Researcher: An arginine in a loop stands out at this site, beside a phenylalanine and a lysine. The target is a putative (R)-specific enoyl-CoA hydratase from Alphaproteobacteria, and the design is a 90-residue minibinder.

Target sequence: MPLNEDRVRNYAFPSPRFEVTEKDAMLYALGLGIGSDPLDPRQLRHVYEQDLVVFPTMPVVLGSPGLWFADAGLDFRKLVHGSQTLQMERPVPLGAQLVSRSKVVGLYDKGADKGAVVDVERVIASDDGTVVSRLVSTYVLRGDGGFGGEAPPRDGWTRPERAPEADIVLPTLPQAALIYRLSGDMNPLHADPERAKAVGFPRPILHGLCTFGMMGRAVIEAFSPDDPGALKSISGRFTRPVYPSDTLSVSLWKDDAGILFEARTDADTVVFTGGRATAR

Starting design: DDDDSIDDLEDELMKVDVYMKIDEDGTVTMTFKYGDKTVTKTLNLPGYVPLSSKQYHQILDAIIEAFKELGIKTKVAILLFENLMRGMNN

Folding the sequences together gives this model.
């Protein structure tokens, strides 16, 4: 059955309210592997309450839109979280009431074989309306294509042919997913070996949004190690699973227009691509 | 069974029509159609945004139970659940 465009575009999302504590912020950072060198002040600032700096990618674990796509009549039998974008308007305030508001901002058609593409914007703001961050999550619904909608815009990202200006290596602990899940995504896929095996993985996989946060680590380490707040936006596409104990190798290029990056776990296994970031 | 490819599980899943409705009070109604059979499961998930760990398991258990009633392998139920969760997080 073809999707109902008006139902999807006009879906009324919940607007969850929440507060972020120092413990939440430190736990999130630990989940990204920050603090693995506990004598490094560039790491300690994110995992110790004295002069705590909330890691900039934290909004991805805040204010989830819930199970909206099923309620909107989208076919989640073949659903993939394809990409993530985050714009950091200001640091996440600790101890303040925050609200998340979501809406569909894009609905595209790749044809009956390749599916529908849905962009969901999430805006996190304080009670007074001050915007903290804007996020766009892109989903591919392989069962919902062919409704006659317009094609998605092209990304235009290409890997630079020159050598990267930086290469950042980020190990992951064997328990990385067991830590990261404590920041909200409690899906047993990331913890239970039998669950992972049932759906074709040899063992539990790392959360894609953990990899996304680790891309933020790489950008900051490469270009603004003393000023994590310099990171203003970051985006890219998930391609292949990361397993806890993998080491991420991130290649980064910088020019006047911004930062491009791509990550792999070995020479042939790209796990995150189409990476873009901006800094002040 | 143990060596079913993800493609084989997806092919079987695509034979199941899946419908879900979430009411404002957190009532979730799931309907599954497979051949001539229809199974409906209803859950009460108050405050489901965000889902708690218990609520993840309540949803999974309901899907597994429904698929057992339809005569469908548990691995296919787990795949549906994982696709549902991917739409929230990755």
């Amino acid at each position: 059955m073809p999707l109902n465009e008006d139902r999807v575009r006009n879906y009324a999302f919940p607007s969850p309210r929440f507060e972020v504590t120092e413990k939440d912020a430190m736990l999130y950072a630990l989940g990204l592997g920050i603090g693995s060198d506990p004598l490094d002040p560039r790491q300690l600032r994110h995992v110790y309450e004295q002069d705590l700096v909330v890691f900039p990618t934290m909004p991805v674990v805040l204010g989830s839109p819930g199970l909206w796509f099923a309620d909107a009549g989208l076919d989640f039998r073949k659903l993939v979280h394809g990409s993530q974008t985050l714009q950091m308007e200001r640091p996440v305030p600790l101890g303040a009431q925050l609200v998340s508001r979501s809406k569909v901002v894009g609905l595209y058609d790749k044809g009956a074989d390749k599916g529908a593409v849905v962009d969901v914007e999430r805006v996190i703001a304080s009670d007074d309306g001050t915007v903290v961050s804007r996020l766009v999550s892109t989903y591919v619904l392989r069962g919902d294509g062919g409704f006659g909608g317009e094609a998605p815009p092209r990304d235009g990202w290409t890997r630079p042919e020159r050598a990267p200006e930086a290469d950042i290596v980020l190990p992951t602990l064997p328990q990385a997913a067991l830590i990261y899940r404590l920041s909200g995504d409690m899906n047993p896929l990331h913890a239970d070996p039998e669950r992972a095996k049932a759906v074709g993985f040899p063992r539990p996989i790392l959360h894609g949004l953990c990899t996304f946060g680790m891309m933020g680590r790489a950008v900051i380490e490469a270009f603004s190690p003393d000023d994590p707040g310099a990171l203003k936006s970051i985006s890219g596409r998930f391609t292949r699973p990361v397993y806890p104990s993998d080491t991420l190798s991130v290649s980064l290029w910088k020019d006047d227009a911004g930062i491009l990056f791509e990550a792999r776990t070995d020479a042939d296994t790209v796990v995150f691509t189409g990476g873009r970031a901006t800094a002040r | 069974d143990d060596d079913d490819s993800i493609d084989d599980l997806e092919d079987e899943l695509m034979k199941v029509d899946v419908y879900m409705k979430i009411d404002e009070d957190g009532t979730v109604t799931m309907t599954f159609k497979y051949g001539d059979k229809t199974v409906t499961k209803t859950l009460n998930l108050p405050g489901y945004v965000p889902l708690s760990s218990k609520q993840y398991h309540q949803i999974l258990d309901a899907i597994i139970e429904a698929f057992k009633e339809l005569g469908i392998k548990t691995k296919v139920a787990i795949l549906l659940f994982e696709n549902l969760m991917r739409g929230m997080n990755n």

Modeller: That is the target's Arg77, which meets the binder's first helix, first strand and third helix. Every structure and binding effect here is computed, with nothing measured. Each mutant is compared with the working design, the best so far.

Researcher: What does K75R do, in the binder's third helix?

Modeller: Predicted affinity rises. Lys75 only rests against the target's Ala198, whereas arginine also hydrogen-bonds to its backbone, plausibly helped by its broad guanidinium group. Elsewhere, binder Arg86 gains a hydrogen bond to the backbone of target Leu79. K75R enters the working design.

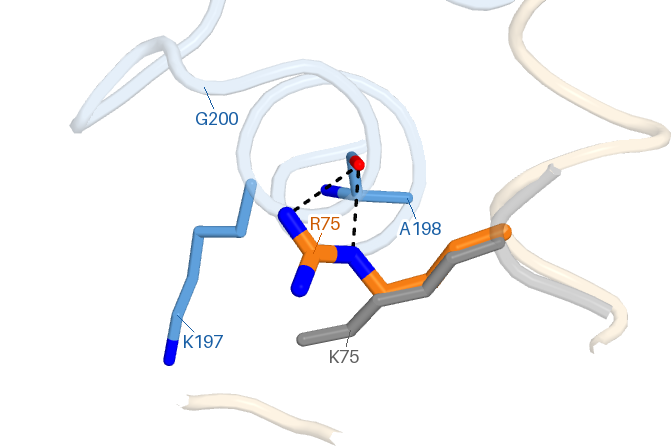
K75R near target Lys197, Ala198 and Gly200, with the old side chain gray, the new one orange and target residues blue. These views use one predicted model apiece and draw its polar contacts as dashes; the text counts only contacts that most of the models share.

Researcher: And R75L at the same position?

Modeller: Predicted affinity falls sharply. Leucine still touches target Ala198, but its side chain cannot hydrogen-bond. Binder Ser53, Ile78 and Leu79 also lose contacts, suggesting a wider loosening. Arg75 stays.

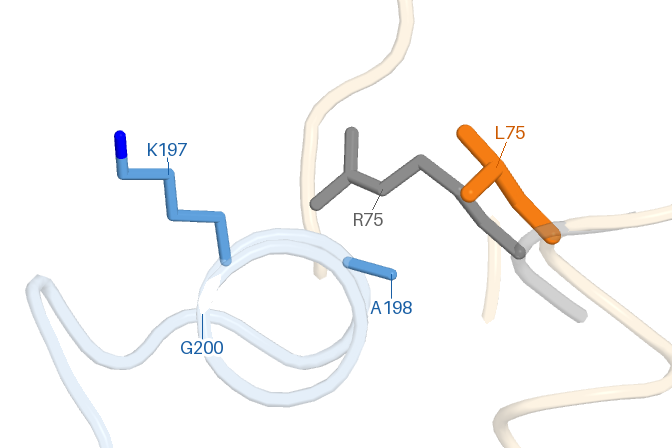
R75L beside target Lys197, Ala198 and Gly200.

Researcher: How about R75M?

Modeller: It is computed to be strongly unfavorable. Methionine is long and flexible and keeps the contact with target Ala198, but the hydrogen bond disappears. Length alone seems insufficient.

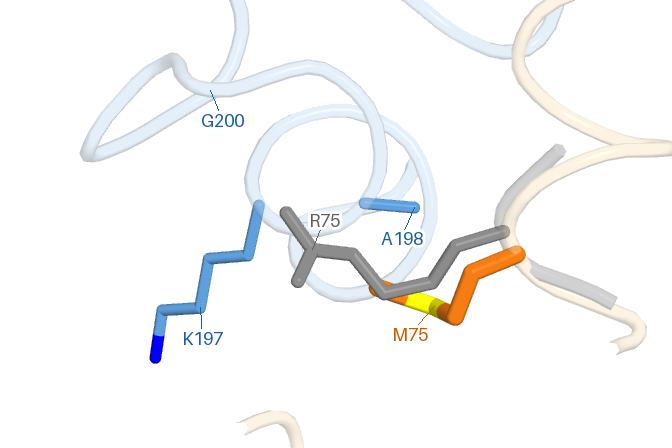
R75M beside target Lys197, Ala198 and Gly200.

Researcher: What happens with I22T, in the first strand?

Modeller: Predicted affinity holds about level. Isoleucine lies against target Leu67 and Asp71 and bonds to Asp71 through its own backbone. The smaller threonine only grazes them, so those contacts appear dispensable. The working design keeps isoleucine.

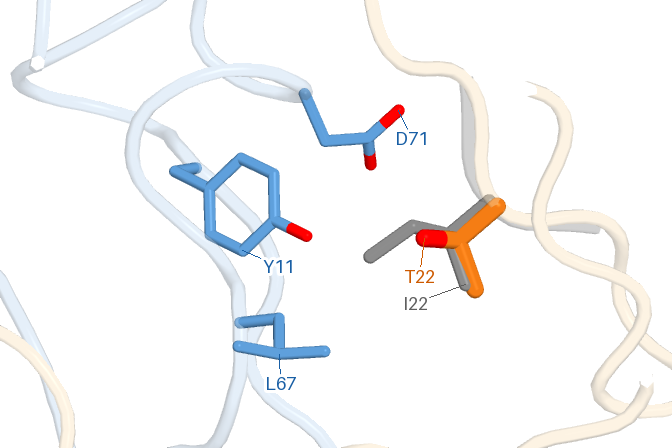
I22T with target Tyr11, Leu67 and Asp71.

Researcher: What about V49H, in a binder loop?

Modeller: The predicted effect is neutral. Both residues touch target Pro14 and Pro16. Histidine adds Gly66 and hydrogen-bonds to the Ser64 backbone, while binder Glu10 forms a salt bridge with target Arg142. The extra polar contacts bring no clear gain, and Val49 remains.

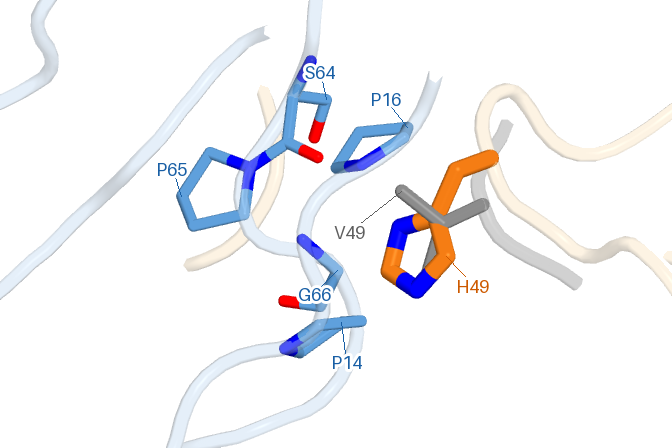
V49H with target Pro14, Pro16, Ser64, Pro65 and Gly66.

Researcher: How does R75Q fare?

Modeller: Predicted affinity decreases, though less than with leucine or methionine. Glutamine touches target Ala198 without the hydrogen bond, and binder Glu82 loses contact with target Val199. Polarity may soften the loss, but arginine's reach and charge seem to suit this spot better.

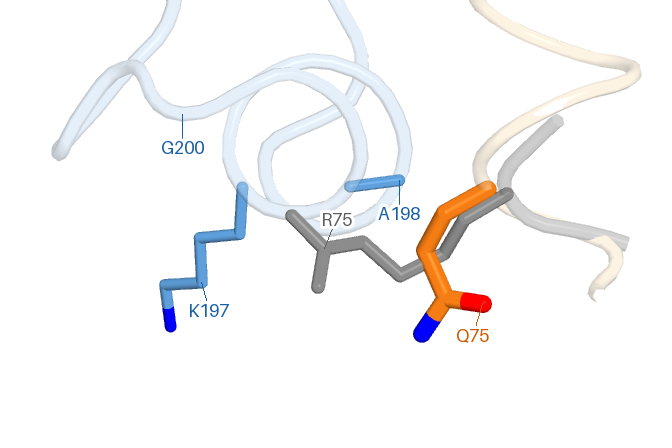
R75Q beside target Lys197, Ala198 and Gly200.

Researcher: What does L9H do in the first helix?

Modeller: The predicted effect is strongly negative. Leucine only brushes target Ala198, histidine makes no lasting contact, and binder Ser53 leaves target Met186. These small shifts hardly explain the drop; perhaps Leu9 supports the binder's own fold. It is retained.

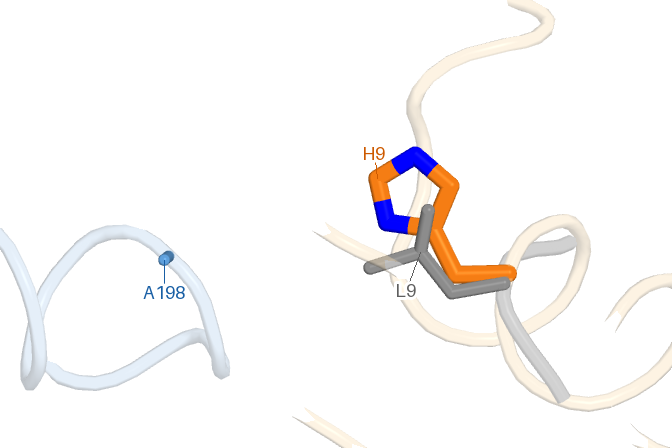
L9H near target Ala198.

Researcher: And M14L, further along that helix?

Modeller: Predicted affinity is essentially unchanged. Either residue lies against target Arg77 and Lys78 and bonds to Arg77 through the binder's backbone, an interaction needing no particular side chain. Met14 stays.

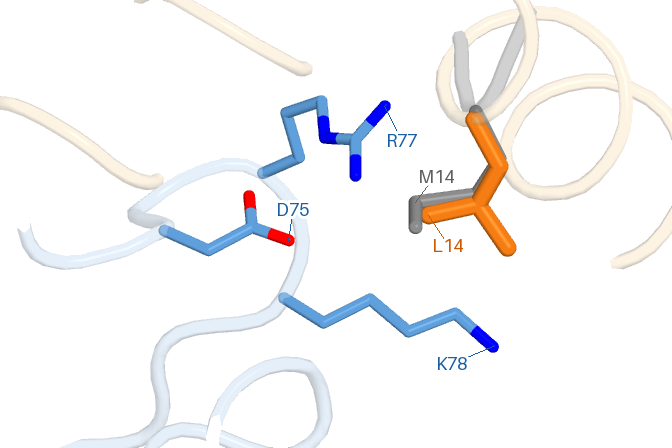
M14L with target Asp75, Arg77 and Lys78.

Researcher: What comes of S53A, in the second helix?

Modeller: Predicted affinity increases. Both residues sit against target Met186. Alanine may suit that nonpolar neighbor better, and it generally favors helices. Binder Glu10 also reaches target Lys78, but does so in I22T and V49H too, without a gain. S53A joins K75R in the working design.

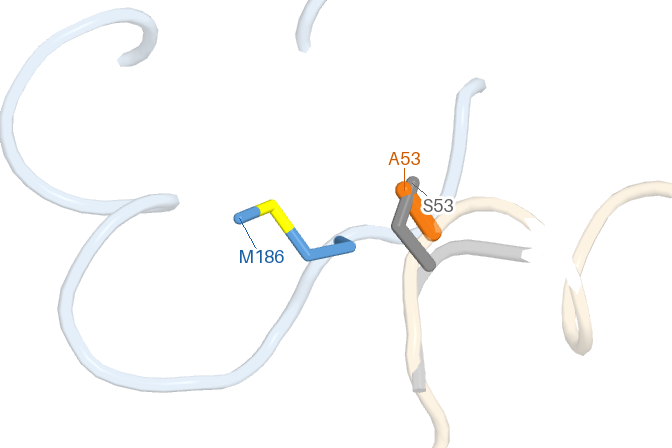
S53A beside target Met186.

Researcher: How about M88A, near the end of the third helix?

Modeller: It is computed to be neutral. Methionine's contacts with target Gly66 and Leu67 give way to a hydrogen bond from the binder's backbone to target Ser64. Bulk seems optional here, and the change is not carried forward.

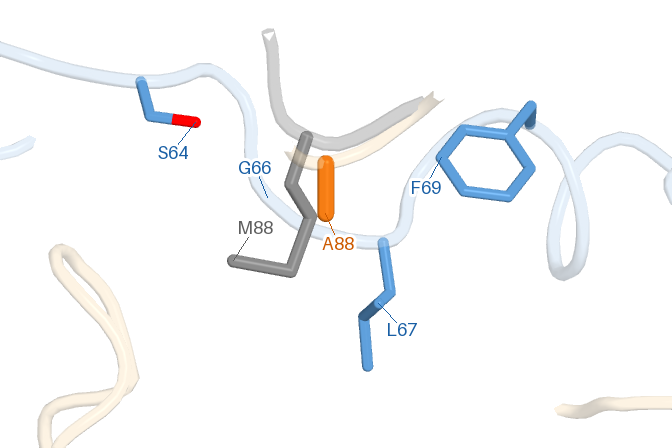
M88A with target Ser64, Gly66, Leu67 and Phe69.

Researcher: What about L13H, in the first helix?

Modeller: Predicted affinity falls. Histidine keeps leucine's contact with target Arg77 and adds a hydrogen bond to its backbone, while binder Asp17 gains a salt bridge to that arginine. However, binder Val18 loses contact with it, and binder Glu10 and Tyr48 lose their partners too. Nonpolar packing may be worth more here than the new bonds, so Leu13 remains.

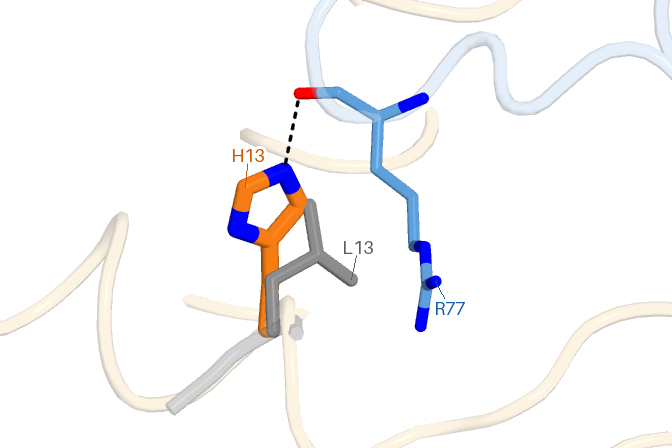
L13H beside target Arg77.

Researcher: What does S52T do, in the loop before the second helix?

Modeller: Predicted affinity barely moves. Neither residue has a lasting contact with the target, and binder Tyr48 slips off target Gly66 at no evident cost. Serine stays.

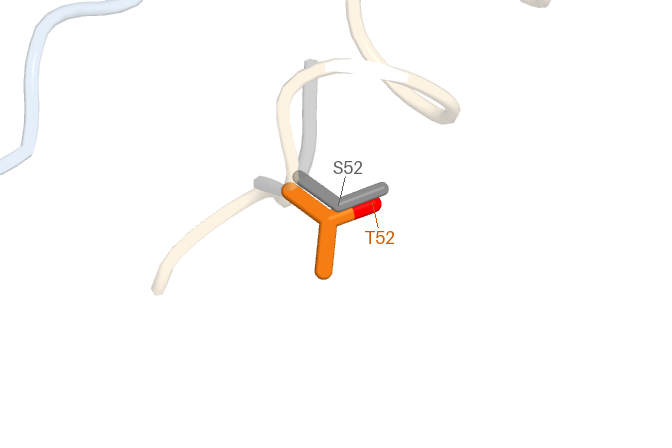
S52T, with no target residue close enough to draw.

Researcher: And M20L, in the first strand?

Modeller: The predicted effect is negligible. Leucine keeps methionine's contact with target Ala70 and adds Asp71. Either nonpolar side chain appears adequate, and the working design keeps Met20.

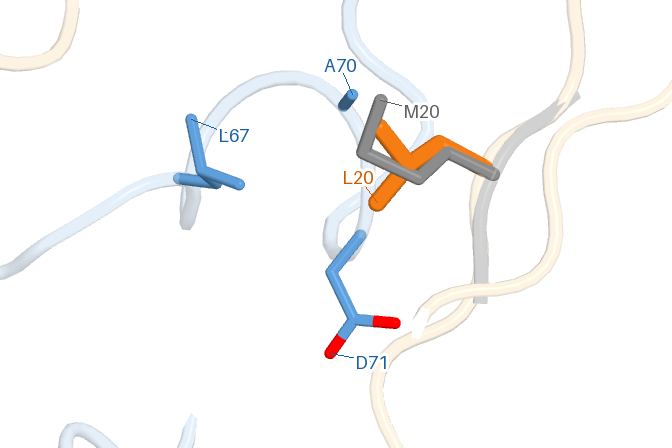
M20L with target Leu67, Ala70 and Asp71.

Researcher: How does L79P fare, in the third helix?

Modeller: Predicted affinity decreases steeply. Leucine nestles against target Val199, which proline scarcely reaches. Binder Glu82 also leaves Val199, and binder Arg75 loses its bond to target Ala198. Proline lacks a backbone NH and probably distorts the helix. New hydrogen bonds elsewhere fail to compensate, so leucine stays.

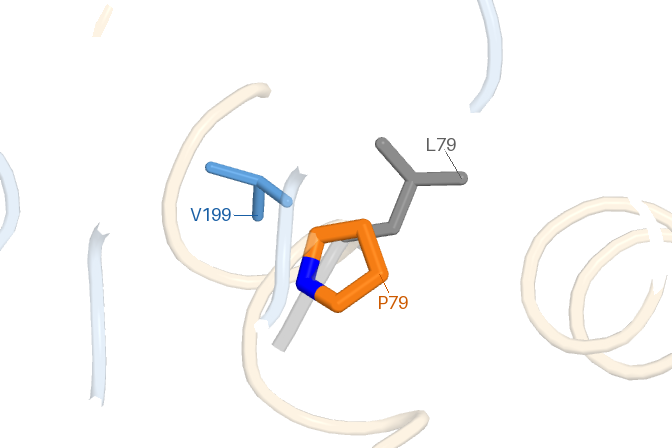
L79P beside target Val199.

Researcher: What about L80M, next door?

Modeller: It is computed to make little difference. Methionine covers target Phe76 and Arg77 as leucine does. Binder Asp17 gains a salt bridge to that arginine and binder Tyr56 a hydrogen bond to target Asp185, with no net benefit. Leu80 is kept.

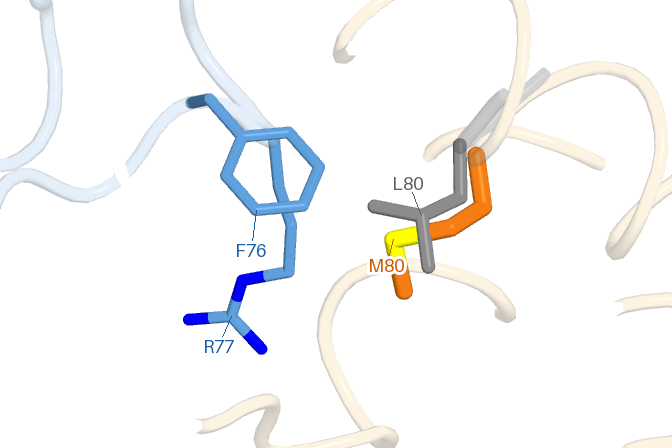
L80M with target Phe76 and Arg77.

Researcher: And I6M, early in the first helix?

Modeller: Predicted affinity stays much the same. Both side chains rest on target Val199 and Gly200, which seem to accept either nonpolar shape. Ile6 remains.

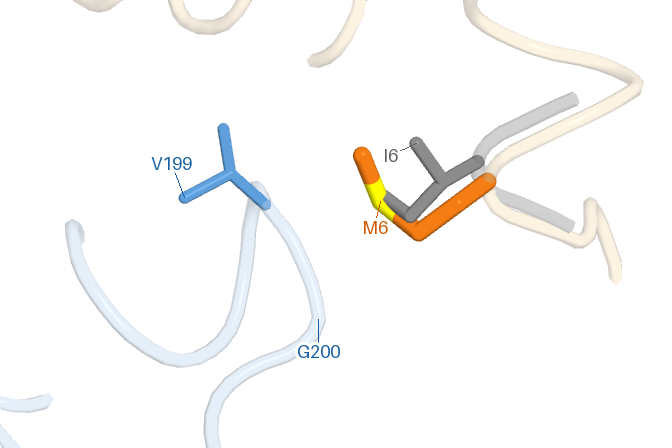
I6M with target Val199 and Gly200.

Researcher: Which design comes out best overall?

Modeller: The one carrying S53A/K75R, with higher predicted affinity than the start and a confidently modelled interface.

Final design: DDDDSIDDLEDELMKVDVYMKIDEDGTVTMTFKYGDKTVTKTLNLPGYVPLSAKQYHQILDAIIEAFKELGIKTRVAILLFENLMRGMNN

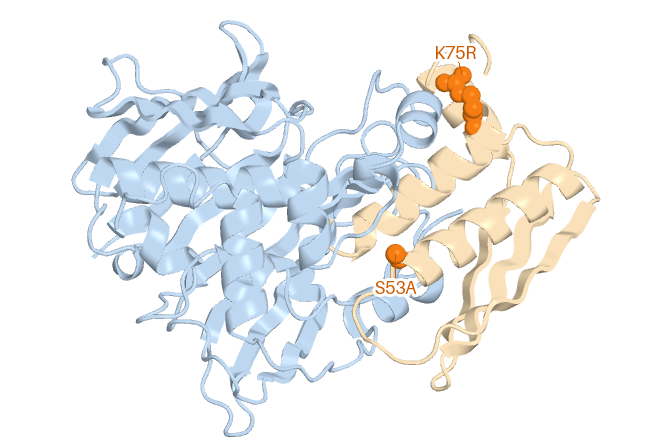
The final complex, with the target pale blue, the binder pale orange and the side chains that differ from the start as orange spheres.

Researcher: What does this target want from a binder?

Modeller: The predictions favor an intact third helix spanning the site. Binder Arg75 bonds to the backbone of target Ala198, and nonpolar Ile78 and Leu79 cover target Val199. Binder Glu82 and Asn83 hydrogen-bond to target Asn187 and the Arg77 backbone, though neither is varied here.

Around target Phe76 and Arg77, the modelled interface uses nonpolar side chains: binder Leu13, Met14, Val18 and Leu80. Against target Met186, alanine is favored over serine at binder position 53. Binder positions 6, 14, 20 and 80 tolerate similar nonpolar replacements, while 22, 49, 52 and 88 also accept the changes tried.

The predictions argue against leucine, methionine or glutamine at binder position 75, proline at 79, and histidine at 9 or 13. An added hydrogen bond or salt bridge does not by itself raise predicted affinity.